# Substitutions in a minibinder against a putative lumazine-binding protein

The target was a putative lumazine-binding protein from Burkholderiales.

Target sequence: MSFNKNINSIADYEEVKTVIEKGYLKGAIEGNFDLVMTTFHPDATMYGYSEGSLTSGSIRNLADYIEQFGPSKNMTTRIDVLSMTPTTATVRIELENAACGKNYTDYHQLIKLDGKWKVVSKLFHMYD

Starting binder: GKEEQERALEKDFEKMLEEGQRFVANNADDEEEIEGFAQRQGKHYRKVARKVRGAGALSEEEEEREQEAVKEKLFAYMKVLLAEKRAAQ

The predicted pose of the binder on its target:
């Protein structure tokens, strides 16, 4: 019989938030795709609608976004860790005033790989 | 047909004007930033136009001229918006 392992470490919660803050969010704010990718697994995917059209497939679609719109220099963000286990996490991110001028809600799924947290899936909603 | 393609590109440019307006309102501090934004939109338009028209529909020189024309039009519009924003402050 397997028991739920203990995930009560505050350090584990802070690690997940830090990975997202220092890679994805900082990279988006600076317009630095290489920094964004430090948060993501290279095979990570993303899905969401942009003005009625589905963005789907590789997380590398973020490179096209950054190339088109540049830095999200005035974007503000909030991270909510919704659930964790010792090896997985689900995170919701609110993003206001992205480079394109829109607000978003992101859902990120993370895995702990070789002692490091990486996002493997991004699901997003773009607000009008 | 050609008419449908040009209509799609006009719609894309109209969307680009809206994006430029939001950029000026929310993000731009100076002309250098709006020129950089306009330059990125010109490059994006070239990609969209190639998808809409098909590869090889225009020569590279024709594409470059169109890219620069799009950039210049958007930049000019955004300069007006930036000036209006500054006057209102």
């Amino acid at each position: 019989m397997s028991f739920n392992k203990n995930i009560n470490s505050i350090a584990d919660y802070e690690e997940v938030k830090t990975v997202i803050e220092k890679g994805y969010l900082k990279g988006a704010i600076e317009g630095n795709f290489d920094l964004v990718m430090t948060t993501f697994h290279p095979d990570a995917t993303m899905y969401g609608y942009s003005e009625g059209s589905l963005t789907s497939g590789s997380i590398r679609n973020l490179a096209d976004y950054i190339e088109q719109f540049g830095p999200s220099k005035n974007m503000t963000t909030r991270i909510d860790v919704l659930s964790m286990t010792p090896t997985t996490a689900t995170v919701r991110i609110e993003l206001e005033n992205a480079a394109c001028g829109k607000n978003y809600t992101d859902y990120h799924q993370l895995i702990k790989l070789d002692g490091k947290w990486k996002v493997v899936s991004k699901l997003f909603h773009m607000y009008d | 047909g050609k008419e449908e393609q040009e209509r799609a590109l006009e719609k894309d440019f109209e969307k680009m004007l809206e994006e430029g307006q939001r950029f000026v309102a929310n993000n731009a501090d100076d002309e250098e930033e709006i020129e950089g934004f306009a330059q990125r939109q010109g490059k994006h338009y070239r990609k969209v136009a190639r998808k809409v028209r098909g590869a090889g529909a225009l020569s590279e020189e024709e594409e470059e001229r169109e890219q620069e024309a799009v950039k210049e039009k958007l930049f000019a519009y955004m300069k007006v918006l930036l000036a209006e924003k500054r006057a209102a402050q």

All structures and binding changes were computed rather than measured, and reflect how a structure prediction model judged each variant's interface.

## Round 1: K15H+F23Y+E33R+K47R

The starting binder served as the first parent. On its helix 1, K15 formed a salt bridge with target E51 and F23 grazed target A99. On helix 2, E33 and K47 paired with target K73 and E67, respectively.

Predicted binding was greatly reduced, and the variant could not be placed confidently on the target. E33R probably turned an attraction to K73 into repulsion, although any of the four substitutions could have contributed.

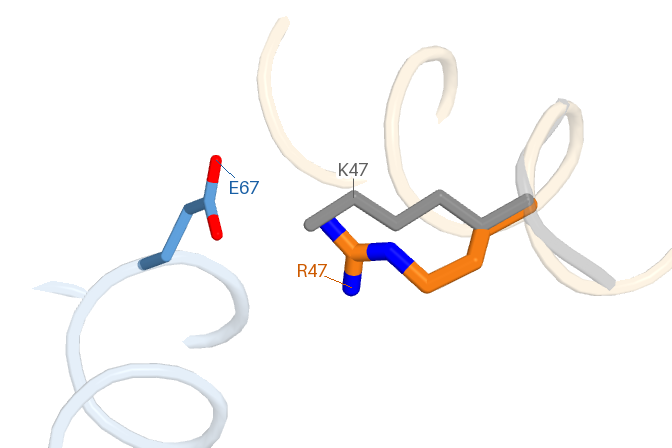
K47R laid onto the parent's pose, with the old side chain gray, the new one orange and target E67 blue. Here and below, any dashes link polar atoms that lie close in one sampled model; the discussion ignores those that don't recur across predictions.

## Round 2: Q41V

Valine replaced Q41, a helix 2 residue hydrogen-bonded to the backbone of target Q68. This sharply reduced predicted binding and left no reliable pose. Valine's side chain cannot form hydrogen bonds, and its branching near the backbone suits helices poorly; either may have mattered.

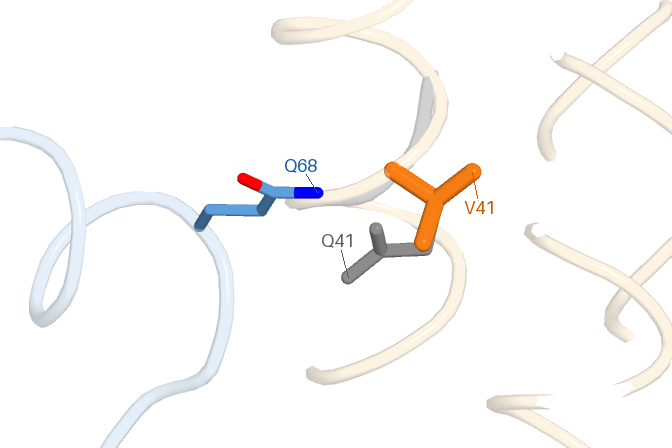
Q41V laid onto the parent's pose beside target Q68.

## Round 3: E19R+N26K+D29N+K47F

On helix 1, E19 rested against target F69 near E51, while N26 touched target N97 and made a backbone hydrogen bond to N74. The binder's loop residue D29 and helix 2 residue K47 formed salt bridges with target K73 and E67.

Predicted binding was strongly reduced, and the binder's position became uncertain. Removing two salt bridges was a plausible cause, but could not be separated from the added positive charges.

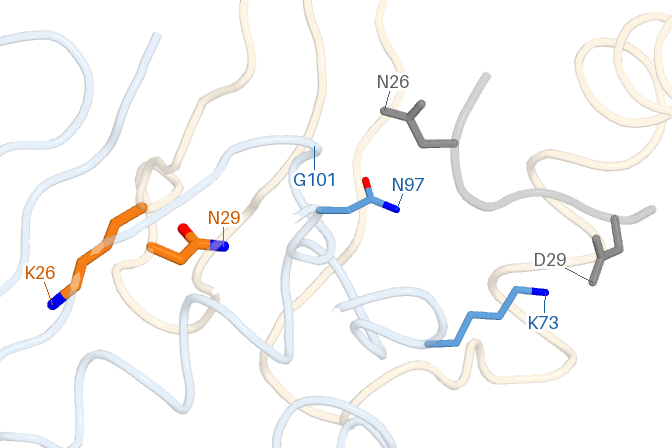
N26K+D29N on the parent's pose, with target K73, N97 and G101.

## Round 4: R40E

This substitution reversed the charge of R40, which lay on helix 2 against target Q68, F69 and G70. The result was a large reduction in predicted binding, with no dependable pose. Glutamate probably covered less of this surface and brought negative charge toward target E67.

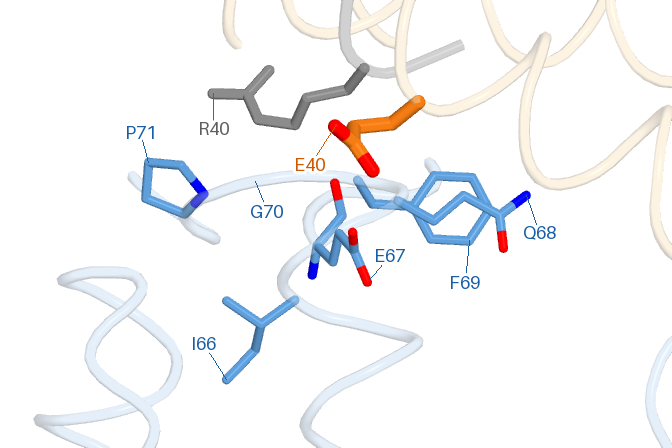
R40E with target residues I66 through P71.

## Round 5: E19D

Binder E19, touching target F69 and close to the similarly charged E51, was shortened by one methylene group. Predicted binding was greatly improved, and this variant replaced the starting binder as the parent.

D19 kept the F69 contact but no longer sat close to E51 in this model. The shorter side chain may have eased repulsion while preserving useful packing.

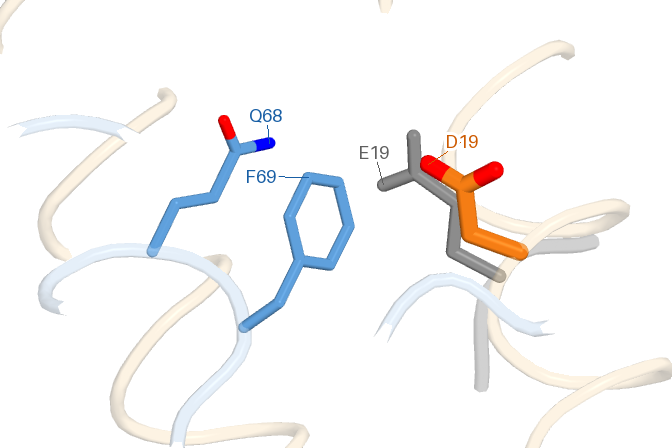
E19D beside target Q68 and F69.

## Round 6: D19S+E33R+F37V+K47Y

In the parent, D19 and the helix 2 residue F37 both touched target F69, while E33 and K47 paired with target K73 and E67. Changing all four greatly reduced predicted binding, and no trustworthy complex emerged. Smaller side chains around F69 and the removal of two salt bridges were both plausible causes.

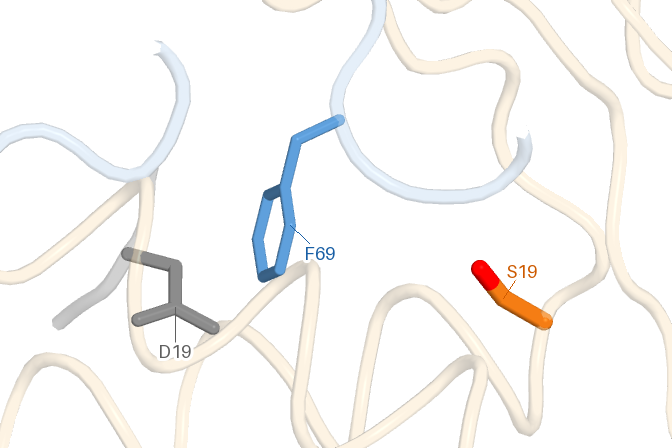
D19S laid onto the parent's pose next to target F69.

## Round 7: R40Q

Neutral glutamine replaced binder R40, which lay along target Q68 to G70 and, in this parent, hydrogen-bonded to the backbone of F69. Predicted binding was again sharply reduced, leaving the pose unresolved. Since glutamine adds no negative charge, repulsion alone seemed insufficient to explain round 4. Arginine's reach or positive charge probably mattered.

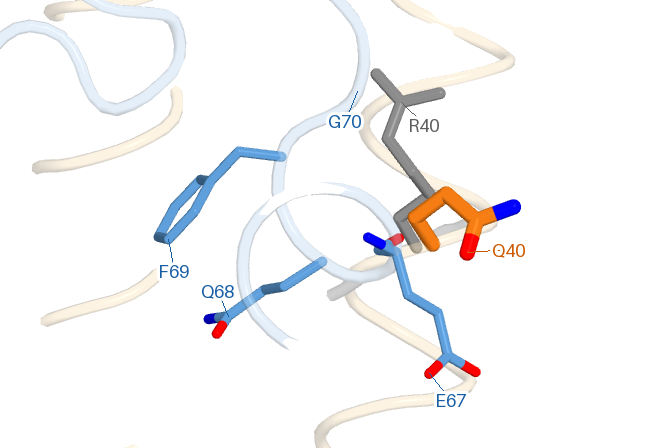
R40Q with target E67, Q68, F69 and G70.

## Round 8: R22H

R22 on helix 1 hydrogen-bonded to the backbone of target C100 and leaned on G101 and K102, despite sharing that lysine's charge. With histidine there, predicted binding was greatly reduced.

H22 only brushed C100 and G101, and binder N26 lost a hydrogen bond to the G101 backbone. Histidine was probably too short to replace arginine, whose contacts apparently outweighed any repulsion.

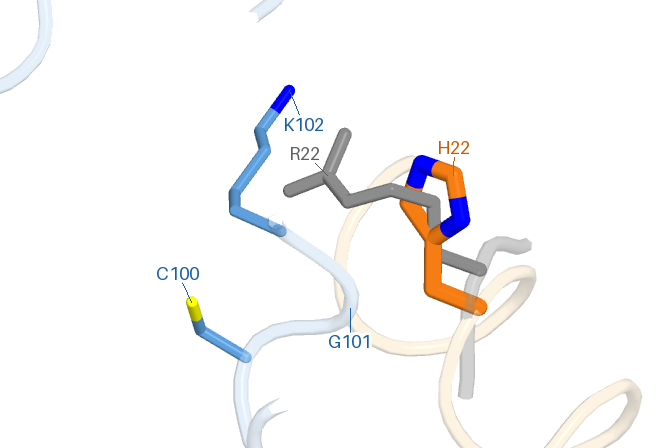
R22H beside target C100, G101 and K102.

## Round 9: K11E+D12L+M16Q+G36A

None of the replaced residues, K11, D12 and M16 on helix 1 or G36 on helix 2, touched the target consistently. Predicted binding was improved, and all four substitutions were carried forward.

The new residues made no lasting contacts either, and binder Q41 lost a hydrogen bond to target Q68 while keeping the one to its backbone. Contacts therefore did not explain the gain. Alanine favors helices more than glycine does and may have steadied helix 2, but G36A was never tested alone.

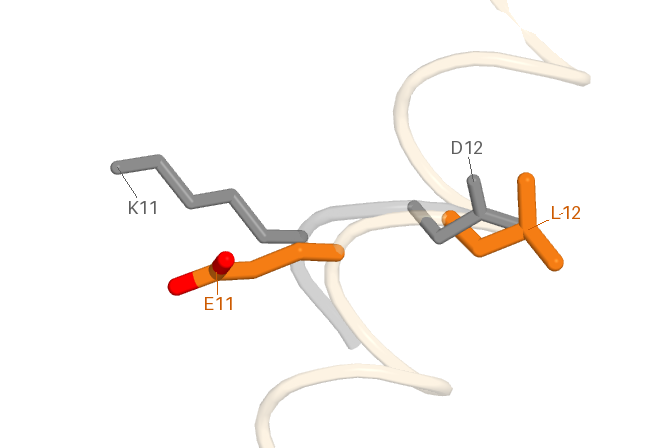
K11E+D12L, with no target residue close enough to draw.

## Round 10: Q41Y

Tyrosine took the place of binder Q41, still bonded to the backbone of target Q68. A large reduction in predicted binding followed, without a credible pose. Both a small branched residue and a large aromatic one had now fared badly here, suggesting a need for glutamine's well-placed amide.

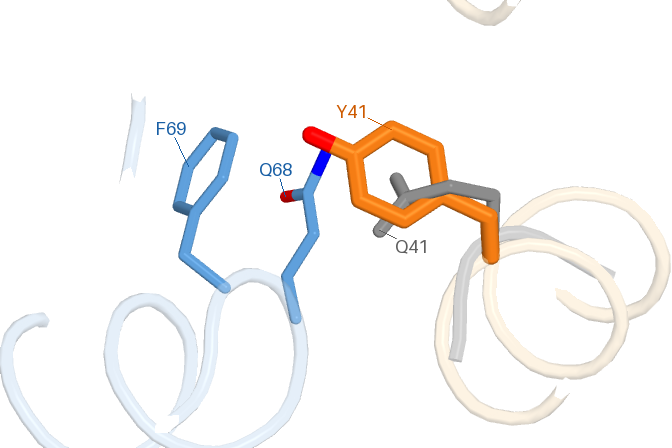
Q41Y beside target Q68 and F69.

## Round 11: Q39E

Q39 on helix 2, which had no persistent target contact, became glutamate. Predicted binding was essentially unchanged, so the parent was kept. E39 also made no regular contact. Successive helix residues point about 100 degrees apart, which may explain such tolerance right beside binder R40.

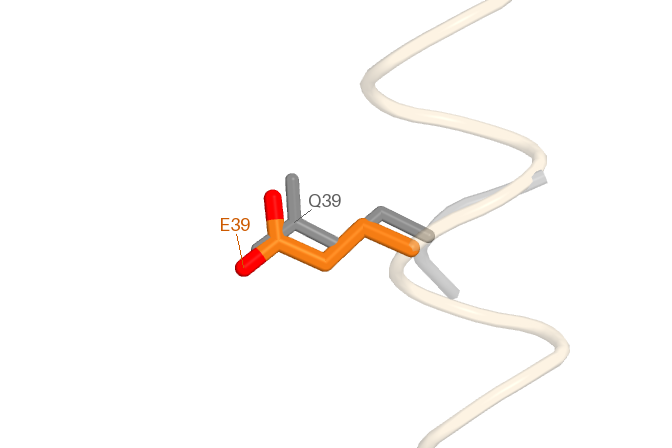
Q39E, with no target residue within drawing distance.

## Round 12: N27E+D29N+E33I+F37V

N27 on helix 1 hydrogen-bonded to target N74 and N97 and made a backbone hydrogen bond to K73. Binder D29 and E33 both paired with that lysine, and F37 met target F69.

Together the substitutions strongly reduced predicted binding and left the docking uncertain. Removing both acidic partners of K73 was a likely contributor, though the changes at 27 and 37 could also have been responsible.

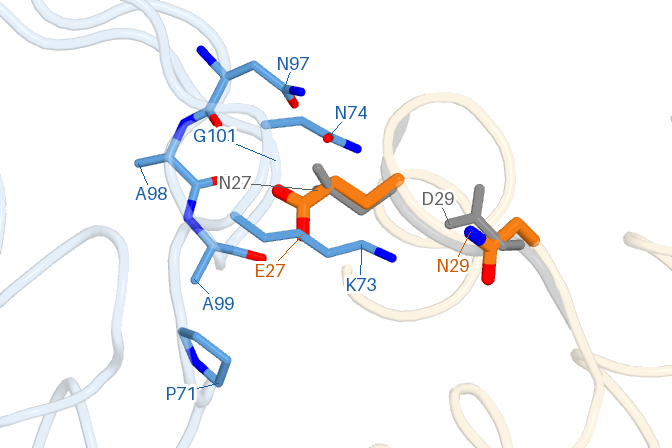
N27E+D29N on the parent's pose, with target residues including K73, N74 and N97.

## Round 13: R22H+F23V+E33D+R40Y

Binder R22 engaged target C100 and G101, F23 skimmed target A99, E33 paired with target K73, and R40 covered target Q68 to G70. Predicted binding was greatly reduced, with no reliable placement. R22H had already been costly alone, so this round said little about the other three substitutions.

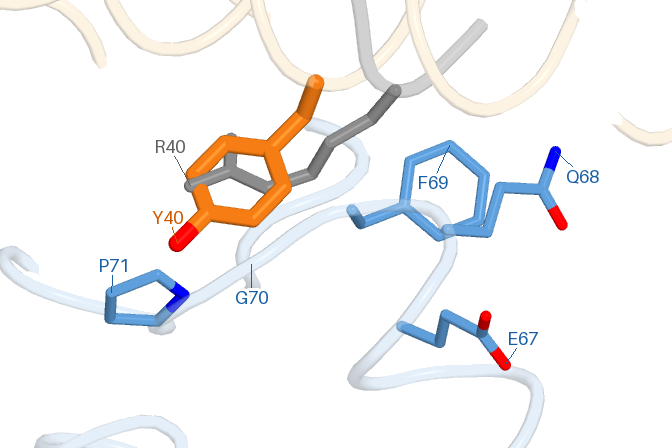
R40Y with target residues E67 through P71.

## Round 14: F37Q

Glutamine replaced binder F37, whose ring rested against target F69. This single change reduced predicted binding sharply, and no convincing pose remained. A flexible, polar side chain probably could not reproduce the hydrophobic packing between two aromatic rings.

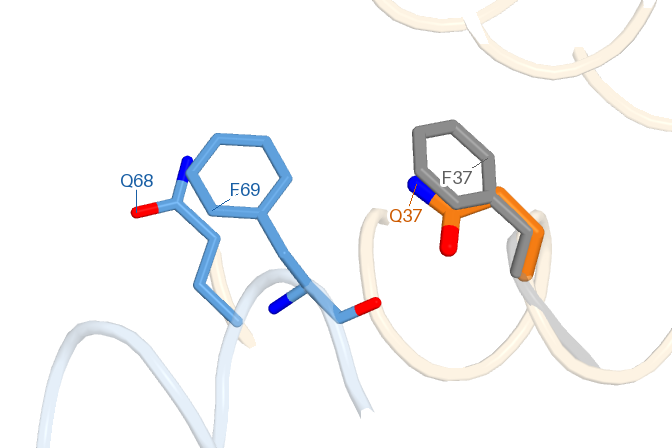
F37Q laid onto the parent's pose near target Q68 and F69.

## Round 15: Q16M

Binder Q16, without a regular partner on the target, reverted to methionine. Predicted binding was about unchanged, and the parent retained Q16. M16 found no partner either, although binder Q41 regained its additional hydrogen bond to target Q68. Neither that bond nor M16Q therefore seemed decisive in round 9.

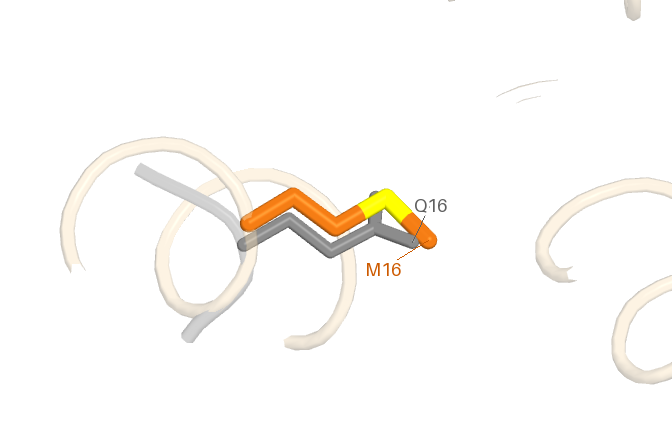
Q16M, with no target residue near enough to show.

## Round 16: G20I

Isoleucine replaced G20, a helix 1 glycine with no sustained target contact. Predicted binding was improved, and the variant became the parent.

I20 made no sustained contact either, while binder K15 stopped packing against target E51 and binder N26 lost a hydrogen bond to target N97. The contacts did not account for the gain. Replacing flexible glycine may have stiffened the helix or filled space within the binder.

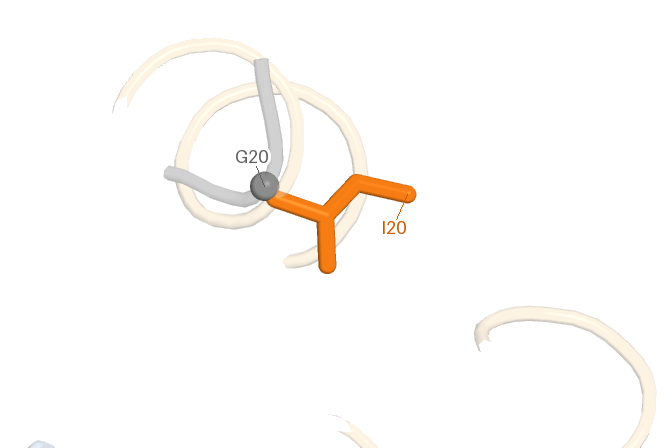
G20I, with no target residue close enough to draw.

## Round 17: N27Q

Binder N27, now hydrogen-bonded only to target N97, was lengthened to glutamine. This left predicted binding effectively unchanged, and the substitution was not kept.

Q27 made a backbone hydrogen bond to target K73 and bonded to the backbones of N74, N97 and A98, while binder N26 lost its bond to target G101. That loss, or the cost of ordering a longer side chain, may have offset the new bonds.

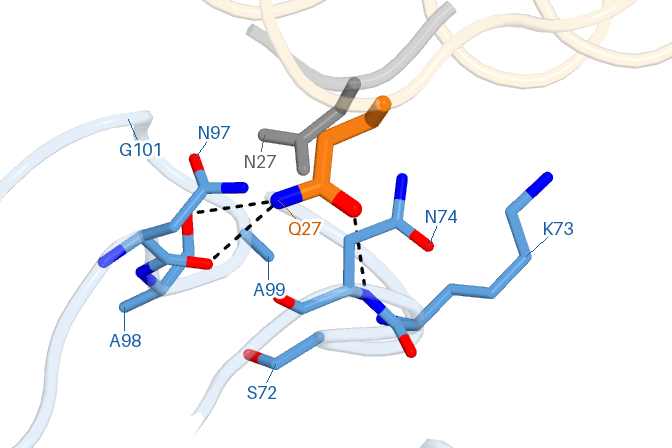
N27Q among target residues including K73, N74, N97 and A98.

## Round 18: R40Y

Tyrosine was tried alone in place of binder R40, which still lay along target Q68 to G70. Predicted binding was greatly reduced, and the complex could not be modelled with confidence. Bulk alone apparently did not replace a long, flexible, positively charged side chain.

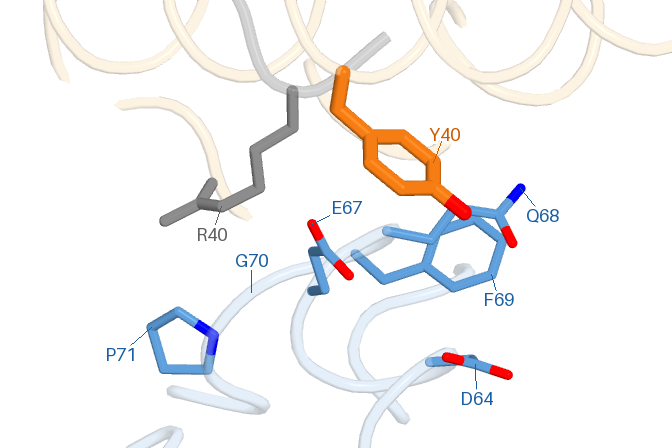
R40Y with target D64 and E67 through P71.

## The final design and what the predictions favored

The best design came from round 16 and carried K11E+D12L+M16Q+E19D+G20I+G36A. Its interface was confidently modelled, and its predicted binding was greatly improved over the start.

Final binder: GKEEQERALEELFEKQLEDIQRFVANNADDEEEIEAFAQRQGKHYRKVARKVRGAGALSEEEEEREQEAVKEKLFAYMKVLLAEKRAAQ

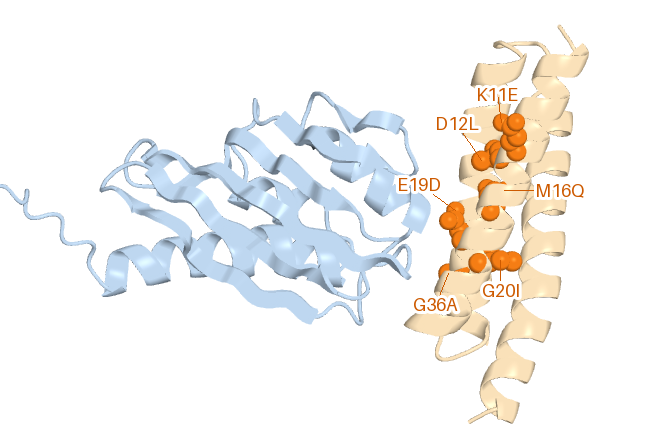
The whole final complex, with the target pale blue, the binder pale orange and side chains differing from the start as orange spheres.

Around target Q68 to G70, the predictions favored an aromatic ring at binder position 37, arginine at 40 and a hydrogen-bonding glutamine at 41. Aspartate was preferred to glutamate at 19, although D19 was near target E51 again in the final model, leaving relief of repulsion a tentative explanation. At target C100 to K102, the long arginine at binder position 22 was preferred to histidine.

The best design also kept acidic D29 and E33 against target K73, basic K47 against target D64 and E67, and the amides N26 and N27 bonded to target G101 and N97. Support for these was less direct: apart from the tolerated N27Q, they changed only in groups.

Overall, the predictions argued against shortening R22, making F37 polar, or replacing R40 or Q41. They favored keeping those contacts and making changes outside the contact surface, where both improvements included replacing a helical glycine.